# Mutating an antibody Fv against a Streptomyces oxidoreductase C-terminal domain

The target is an oxidoreductase C-terminal domain-containing protein from Streptomyces, and the sequence here may be just one domain of it. The site combines a glycine-rich loop, the charged start of a helix, and another loop in which an aspartate lies between prolines.

Target sequence: MPGNTLTLRGTSGGGDGWSVCRLRGDRLTAVLAVDRPRDLAQARRLITAATPVDPGRIADPDAPLKTAARAAVGEAVGAV

Starting Fv: VH: EVQLVESGGGLVQPGGSLRLSCAASGFTFSLHKMNWVRQAPGKGLEWVGFIRSKLYGETTEYSTSVKGRFTISRDNSKNTLYLQMNSLRAEDTAVYYCARAKVNKGFVFWGQGTLVTVSS VL: DIQMTQSPSSLSASVGDRVTITCRASSSLDSIHWYQQKPGKAPKLLIYDTSSLQSGVPSRFSGSGSGTDYTLTISSLQPEDFATYYCQQDAYPPYTFGQGTKLEIK

The two are predicted to dock like this:
Amino acid sequence: MPGNTLTLRGTSGGGDGWSVCRLRGDRLTAVLAVDRPRDLAQARRLITAATPVDPGRIADPDAPLKTAARAAVGEAVGAV
Amino acid sequence: EVQLVESGGGLVQPGGSLRLSCAASGFTFSLHKMNWVRQAPGKGLEWVGFIRSKLYGETTEYSTSVKGRFTISRDNSKNTLYLQMNSLRAEDTAVYYCARAKVNKGFVFWGQGTLVTVSS
Amino acid sequence: DIQMTQSPSSLSASVGDRVTITCRASSSLDSIHWYQQKPGKAPKLLIYDTSSLQSGVPSRFSGSGSGTDYTLTISSLQPEDFATYYCQQDAYPPYTFGQGTKLEIK
């Protein structure tokens, strides 16, 4: 069975926004967001659609979560 | 009260080097990403770069205009942010600001700025 | 890199006027921020996340927009609003500012 991974985005306890993403394999399964409404909204869409994600992009606190989605086949060239 | 105070600006010849400092107080410095923003006289604002917090390995990002010439560093024991500027050019003449952002809220905290003049 | 283009580059208006400044991004964004800067001073955050007023900012300031098109509105211009205004994105490094809009009071 693939295990769960918890990924922190930002820094809790510093008076700024942070979030924690739970991943199982290459799927985002849950999010907790504190003062990160963009993370909450984007994570909900990824979870609901069961979109495959790049865990490295999830772990980058400076990258919008939506950029972690794997590109569609027809757009792989020139994708971020 | 958050305070950011830049120092180290001055006159320097093209090709020269200069190091700026930013003394931080009123927050836990090591937990925060820190930024440099500059403004050439009579011109707009330009983001120079940032250095991530200790948790994120203090990695840096730079604008293309300064990458390879400028180095951002920090000393968390002294609550100080640094900008090492090498191979200075006339177009680097600017007021340099130290800034701290809040996530999704932009640059909430700014220093007063320090002027760097690059002229022969 | 995301280019931020402000319009107009400068304008003159009278006390009491309604003023609108626009900011266009070269790629779609979720939000932007607005700053006010007076001569000889550091920039001051005015509006964040498109439409939220920063603490201490008068309610005559408002922001709106989505995608590539954003606006800053001053509903009744005051003498202290003489300044340069900048829009900014901080979603995608390198972070970028608009070129600025200088507002002069007649």
């Amino acid at each position: 069975m693939p295990g769960n991974t918890l990924t922190l985005r930002g820094t809790s306890g510093g008076g700024d926004g942070w979030s924690v993403c739970r991943l199982r394999g290459d799927r985002l399964t849950a999010v907790l967001a504190v003062d990160r409404p963009r993370d909450l909204a984007q994570a909900r869409r990824l979870i609901t659609a069961a979109t495959p994600v790049d865990p490295g992009r999830i772990a980058d606190p400076d990258a919008p979560l939506k950029t972690a989605a794997r590109a569609a086949v027809g757009e792989a060239v020139g994708a971020v | 009260e958050v305070q950011l105070v830049e120092s180290g600006g001055g006159l320097v010849q093209p090709g020269g080097s200069l190091r700026l400092s930013c003394a931080a107080s009123g927050f836990t410095f090591s937990l925060h990403k820190m930024n440099w923003v500059r403004q050439a006289p009579g011109k707009g604002l330009e983001w120079v770069g940032f250095i991530r917090s200790k948790l994120y390995g203090e990695t840096t990002e730079y604008s293309t205009s300064v990458k390879g010439r400028f180095t951002i560093s920090r000393d968390n024991s002294k609550n100080t942010l640094y900008l090492q500027m090498n191979s200075l050019r006339a177009e680097d003449t600017a007021v340099y600001y130290c800034a701290r952002a809040k996530v999704n809220k932009g640059f909430v905290f700014w220093g007063q700025g320090t002027l760097v003049t690059v002229s022969s | 890199d995301i280019q931020m283009t402000q319009s107009p580059s400068s304008l003159s208006a009278s006390v009491g006027d309604r003023v609108t400044i626009t900011c266009r991004a070269s790629s779609s964004l979720d939000s932007i921020h607005w700053y006010q800067q007076k001569p000889g001073k550091a920039p001051k955050l005015l509006i964040y996340d498109t439409s939220s007023l920063q603490s201490g900012v008068p309610s005559r300031f408002s922001g709106s927009g989505s995608g590539t098109d954003y606006t800053l509105t001053i509903s009744s211009l005051q003498p202290e609003d003489f300044a340069t205004y900048y829009c900014q994105q901080d979603a995608y490094p390198p972070y970028t500012f608009g070129q600025g809009t200088k507002l002069e009071i007649k």

Every structure described here, and every gain, loss or neutral effect, is a computational estimate rather than a measurement. Numbering runs sequentially along each chain. Antibody residues are marked VH or VL, and unmarked residues belong to the target. Each variant is compared with its parent, the best design up to that point.

## Charged contacts at Asp16, Arg38 and Asp62

VH Lys102Thr, in CDR-H3, is predicted to destabilize the complex severely. The lysine rests against target Asp16 in the glycine-rich loop, and so does the threonine, but the surroundings change. VH Val103 loses its packing and backbone hydrogen bond to Asp16, which instead forms a hydrogen bond with VH His32 and a salt bridge with VH Arg100. A β-branched residue may shift the CDR-H3 backbone, at a cost these new polar contacts do not repay. The starting design remains the parent.

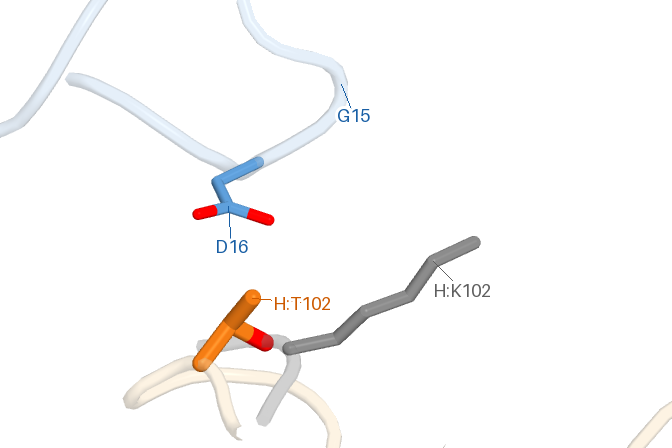
VH Lys102Thr beside target Gly15 and Asp16, with the old side chain in gray, the new one in orange and target residues in blue. Throughout, dashed lines are the polar contacts of just the one model drawn; the description keeps to bonds found in a majority of the models.

With VL Asp49Ser, in CDR-L2, predicted binding is reduced. The aspartate forms a salt bridge with Arg38 on the target helix, whereas serine makes no lasting contact. Arg38 finds other partners in VL Ser31 and VL Asp90, but loses its hydrogen bond to the VL Asp30 backbone, and VH Lys102 comes away from Asp16. Removing a negative charge beside this arginine is the likely cost, so the aspartate stays.

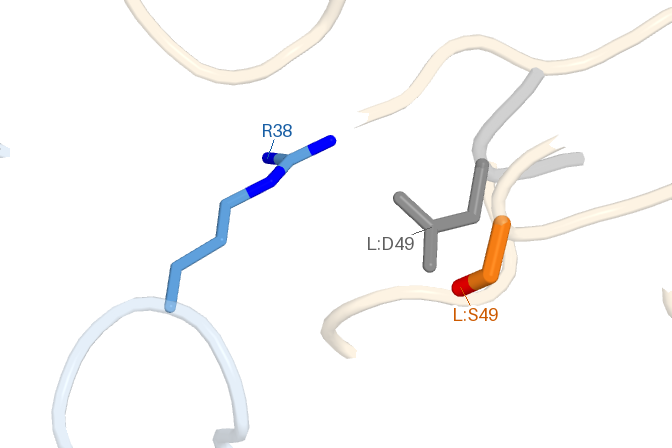
VL Asp49Ser with target Arg38.

VH Lys33Arg, in CDR-H1, is far inferior by the score. In the parent, the lysine pairs with target Asp62, while the arginine variant cannot be placed reliably on the target. Since the charge is preserved, the trouble may be geometric: a longer side chain ending in a broad guanidinium may not fit where VH Arg52 already engages the same carboxylate.

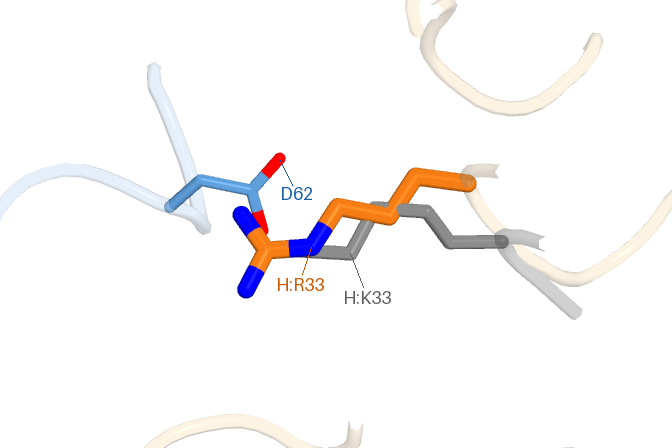
VH Lys33Arg with target Asp62.

## The loops around Arg38

The predicted effect of VH Asn104Leu, in CDR-H3, is strongly negative. Asparagine lies against Arg38, and with leucine the model settles on no convincing complex. The side chains are similar in size, but leucine cannot hydrogen-bond, which probably suits it poorly to a surface made of Arg36, Arg38 and Asp39.

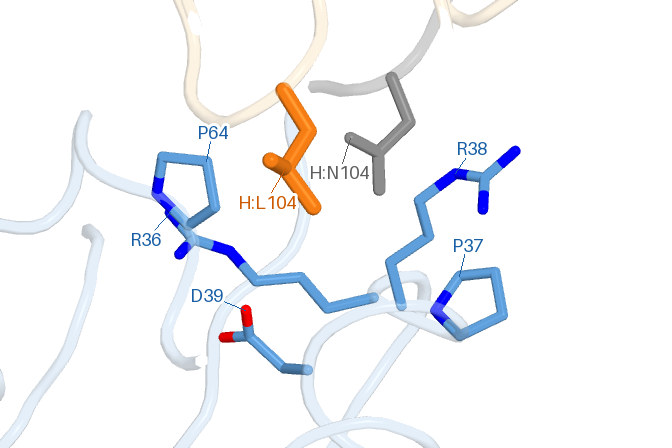
VH Asn104Leu among target Arg36, Pro37, Arg38, Asp39 and Pro64.

VL Ala91Val, in CDR-L3, leaves predicted binding essentially unchanged. Alanine only grazes Asp62 and Pro64, and valine does the same while also brushing Arg38. Nearby, Arg38 trades its bond to the VL Asp30 backbone for contacts with VL Ser31 and VL Asp90, and VL Tyr92 gains a hydrogen bond to Lys66. The position seems to tolerate a little more bulk without profiting from it, and the mutation is not kept.

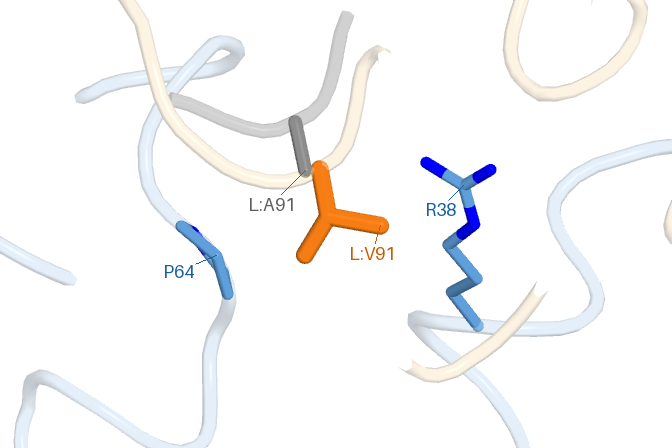
VL Ala91Val with target Arg38 and Pro64.

VL Ser31Asp, in CDR-L1, is expected to hurt. Both residues make only glancing contact with Arg38, so the added carboxylate yields no salt bridge of its own. VL Asp90 does pair with the arginine, but VL Asp30 loses its packing and backbone hydrogen bond there, and VH Lys102 leaves Asp16. Another acid directly beside VL Asp30 may disturb how the loop sits on the helix.

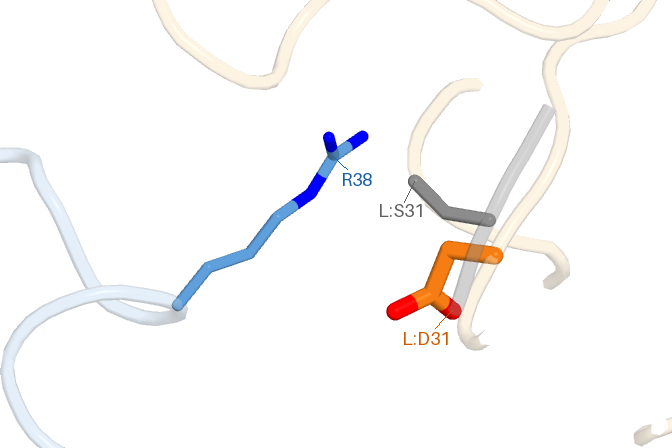
VL Ser31Asp with target Arg38.

## CDR-H2 and CDR-H3 against the target loops

Predicted binding is sharply reduced by VH Arg52Val, in CDR-H2. The arginine makes a salt bridge with Asp62, and the variant gives no trustworthy arrangement from which to read new contacts. Valine has neither the charge nor the reach to replace that interaction, which is the simplest explanation.

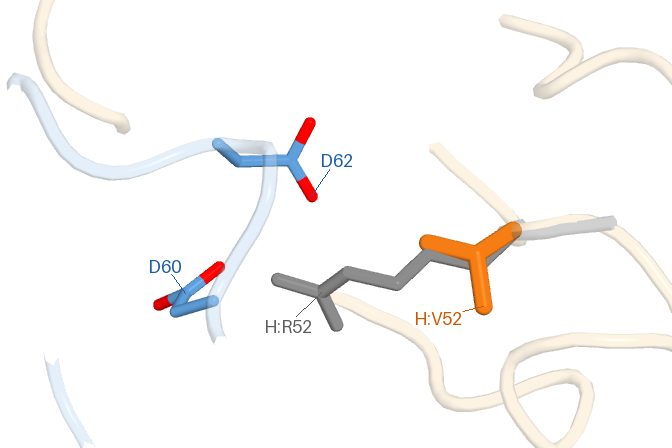
VH Arg52Val, superimposed on the parent's pose, with target Asp60 and Asp62.

VH Tyr56Thr, in the same CDR, is expected to hurt badly. The tyrosine lies against Gly10 and Pro61 and hydrogen-bonds to the backbone of Leu8 and Gly10, thereby linking separate segments of the target. With threonine, the placement of the Fv becomes uncertain. Glycine and proline offer good surfaces for an aromatic ring, and threonine, despite its hydroxyl, is probably too short to span them.

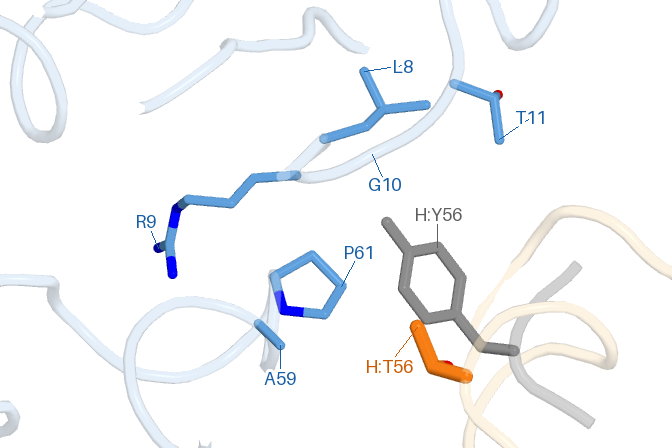
VH Tyr56Thr with target Leu8 to Thr11, Ala59 and Pro61.

In CDR-H3, VH Val103Ser has a large negative predicted effect. Valine nestles against Asp16, Gly17 and Arg36 while its backbone bonds to Asp16. Serine keeps that bond but exchanges the packing for hydrogen bonds to the backbone of Gly17 and Asp35. Elsewhere, VL Asp30 lets go of Arg38 and leans on Lys66, VL Tyr92 meets Thr67, and VH Arg100 pairs with Asp16. The nonpolar fit seems to be worth more than the added hydrogen bonds, perhaps because polar groups must shed water to form them.

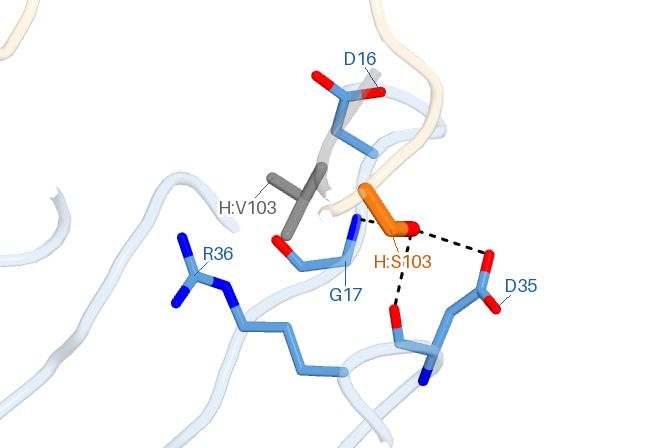
VH Val103Ser with target Asp16, Gly17, Asp35 and Arg36.

VH Ala101Tyr is inferior to the parent by the score. Alanine scarcely reaches Asp16, and the much larger tyrosine adds no real contact. As with VH Lys102Thr, Asp16 switches from VH Val103 to VH His32 and VH Arg100, and here the VL Asp30 backbone also loses its bond to Arg38. The ring probably acts indirectly, by altering how CDR-H3 is presented.

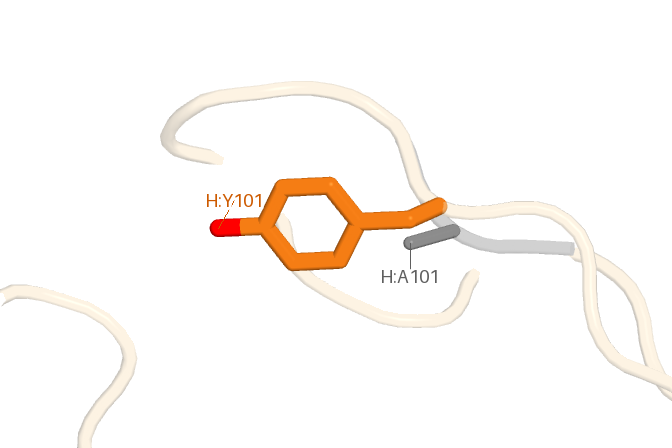
VH Ala101Tyr, with no target residue close enough to be drawn.

VH Tyr56Asp is predicted to destabilize the complex greatly. Where tyrosine covers Gly10 and Pro61, the aspartate variant has no well-defined binding mode. A negative charge near Asp62 could contribute, but neutral threonine also fares very poorly, so loss of the ring and its reach better explains both results.

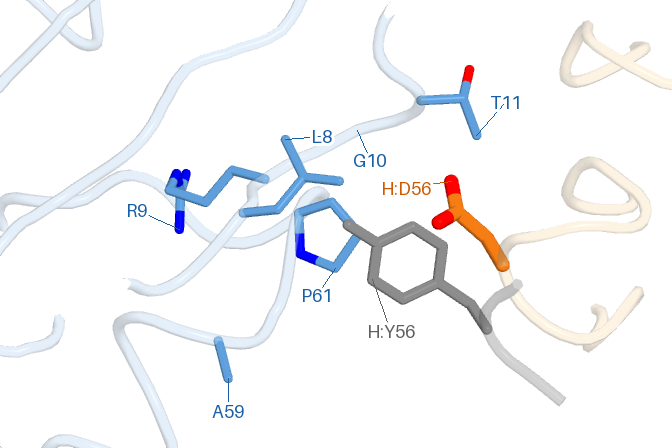
VH Tyr56Asp with target Leu8 to Thr11, Ala59 and Pro61.

## The VL side: Pro64 and Arg38

For VL Tyr92His, in CDR-L3, predicted binding is much reduced. Tyrosine sits against Pro64, a familiar pairing of an aromatic face with a proline ring. The histidine complex is too uncertain to interpret, but a smaller, more polar ring plausibly covers the proline less well.

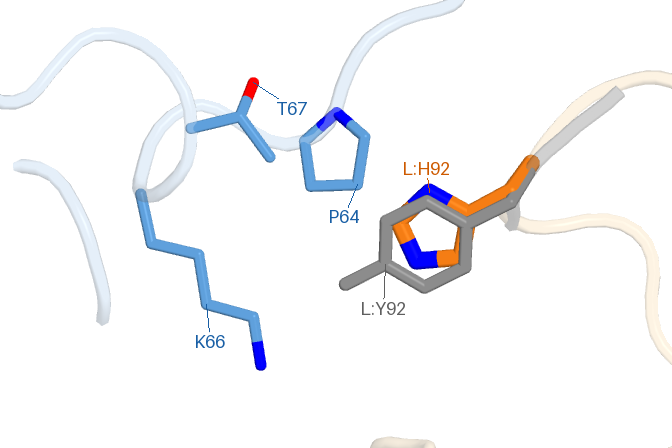
VL Tyr92His, superimposed on the parent's pose, with target Pro64, Lys66 and Thr67.

VL Asp49Trp is greatly inferior by the score. It removes the carboxylate that pairs with Arg38, and no dependable model of the complex emerges. Serine removes the same charge at a smaller cost, suggesting that the bulky indole adds a steric problem. The parent is still the starting design.

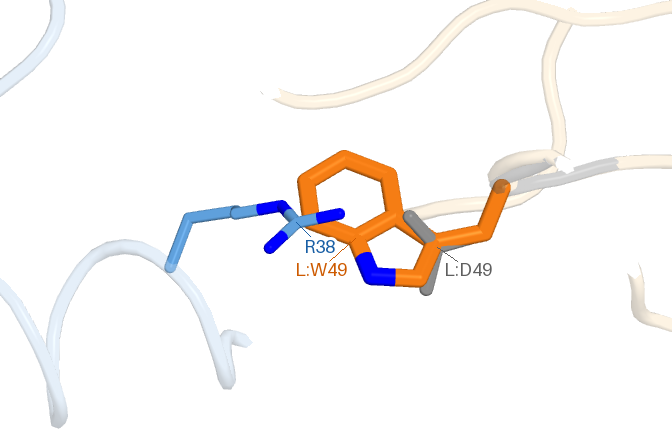
VL Asp49Trp, superimposed on the parent's pose, with target Arg38.

## The VH side: the helix start and Thr11

VH Asn104Gln is predicted to stabilize the complex, and this variant becomes the parent. Asparagine simply lies against Arg38. Glutamine, one methylene longer, packs against Arg36 as well and hydrogen-bonds to Asp39 and the Arg38 backbone. Around it, VH Lys105 settles against Asp35, VL Asp49 meets Pro37 and VL Ser31 bonds to Arg38. In exchange, VH Tyr56 loses its bond to Leu8, VH Lys102 its packing on Asp16, and VL Asp30 its backbone bond to Arg38. Taken with the leucine result, this suggests that the position needs a polar group with enough reach to engage the helix.

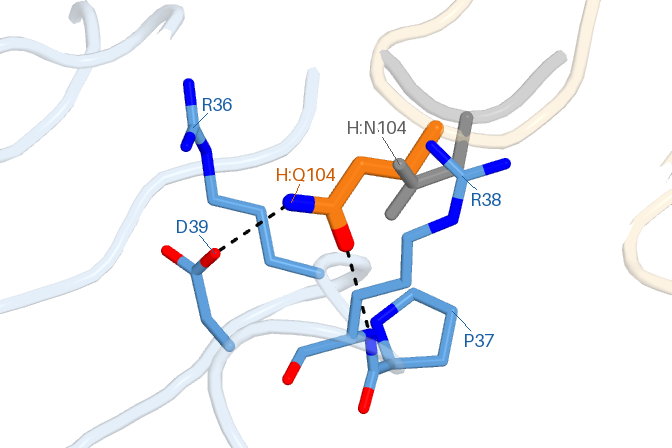
VH Asn104Gln with target Arg36, Pro37, Arg38 and Asp39.

On that parent, VH Ser53Asp in CDR-H2 is expected to help, and it is carried forward. Serine has no persistent contact with the target, whereas aspartate hydrogen-bonds to Thr11. VH Leu55 now also rests on Thr11, and VH Leu31 extends its packing to Gly14. The carboxylate is a good acceptor and may steady the glycine-rich loop against these leucines, without displacing any existing contact.

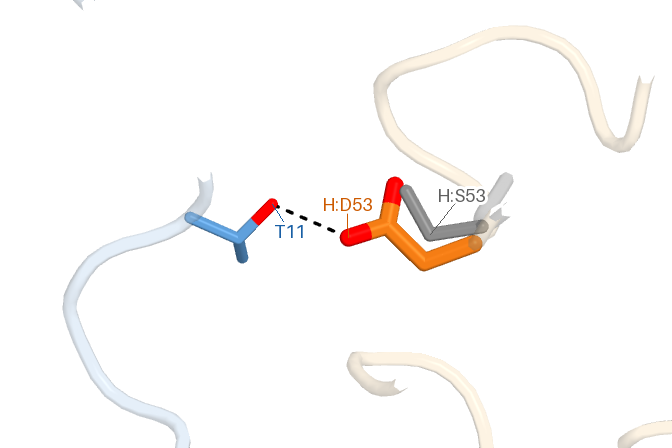
VH Ser53Asp with target Thr11.

## The interface as a whole

The best design combines VH Asn104Gln and VH Ser53Asp, and its predicted binding is greatly improved over the start.

Final Fv: VH: EVQLVESGGGLVQPGGSLRLSCAASGFTFSLHKMNWVRQAPGKGLEWVGFIRDKLYGETTEYSTSVKGRFTISRDNSKNTLYLQMNSLRAEDTAVYYCARAKVQKGFVFWGQGTLVTVSS VL: DIQMTQSPSSLSASVGDRVTITCRASSSLDSIHWYQQKPGKAPKLLIYDTSSLQSGVPSRFSGSGSGTDYTLTISSLQPEDFATYYCQQDAYPPYTFGQGTKLEIK

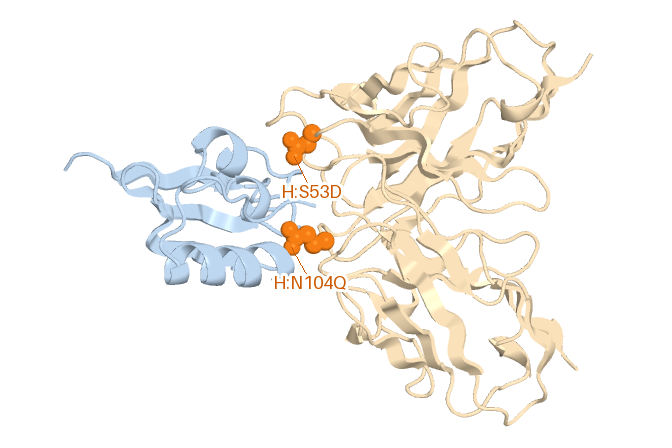
The whole final complex, with the target in pale blue, the Fv in pale orange, and the side chains of VH Asp53 and VH Gln104 as orange spheres.

At the target's Asp62 loop, the predictions favor positive side chains of the right shape, VH Lys33 and VH Arg52, flanked by VH Tyr56 on Pro61 and VL Tyr92 on Pro64. Along the glycine-rich loop, they favor an acceptor at VH 53 for Thr11 and a compact nonpolar residue at VH 103, with its backbone bonded to Asp16.

At the helix, the preferred arrangement is a long amide at VH 104 and acidic VL residues around Arg38. In the final model, VL Asp90 supplies that salt bridge while VL Asp49 lies against Pro37. VH Lys105 pairs with Asp35, VL Asp30 pairs with Lys66, and VH His32 bonds to Gly14, although no variant tests these antibody positions.

The predictions argue against shrinking the tyrosines, removing or reshaping the charged partners of Asp62, and giving up the acid at VL 49. They also disfavor serine at VH 103, leucine at VH 104, an extra acid at VL 31, and mutations at VH 101 or VH 102 that draw VH Val103 away from Asp16. What they reward is a small extension that brings a polar group within reach of the target while the main packing stays intact.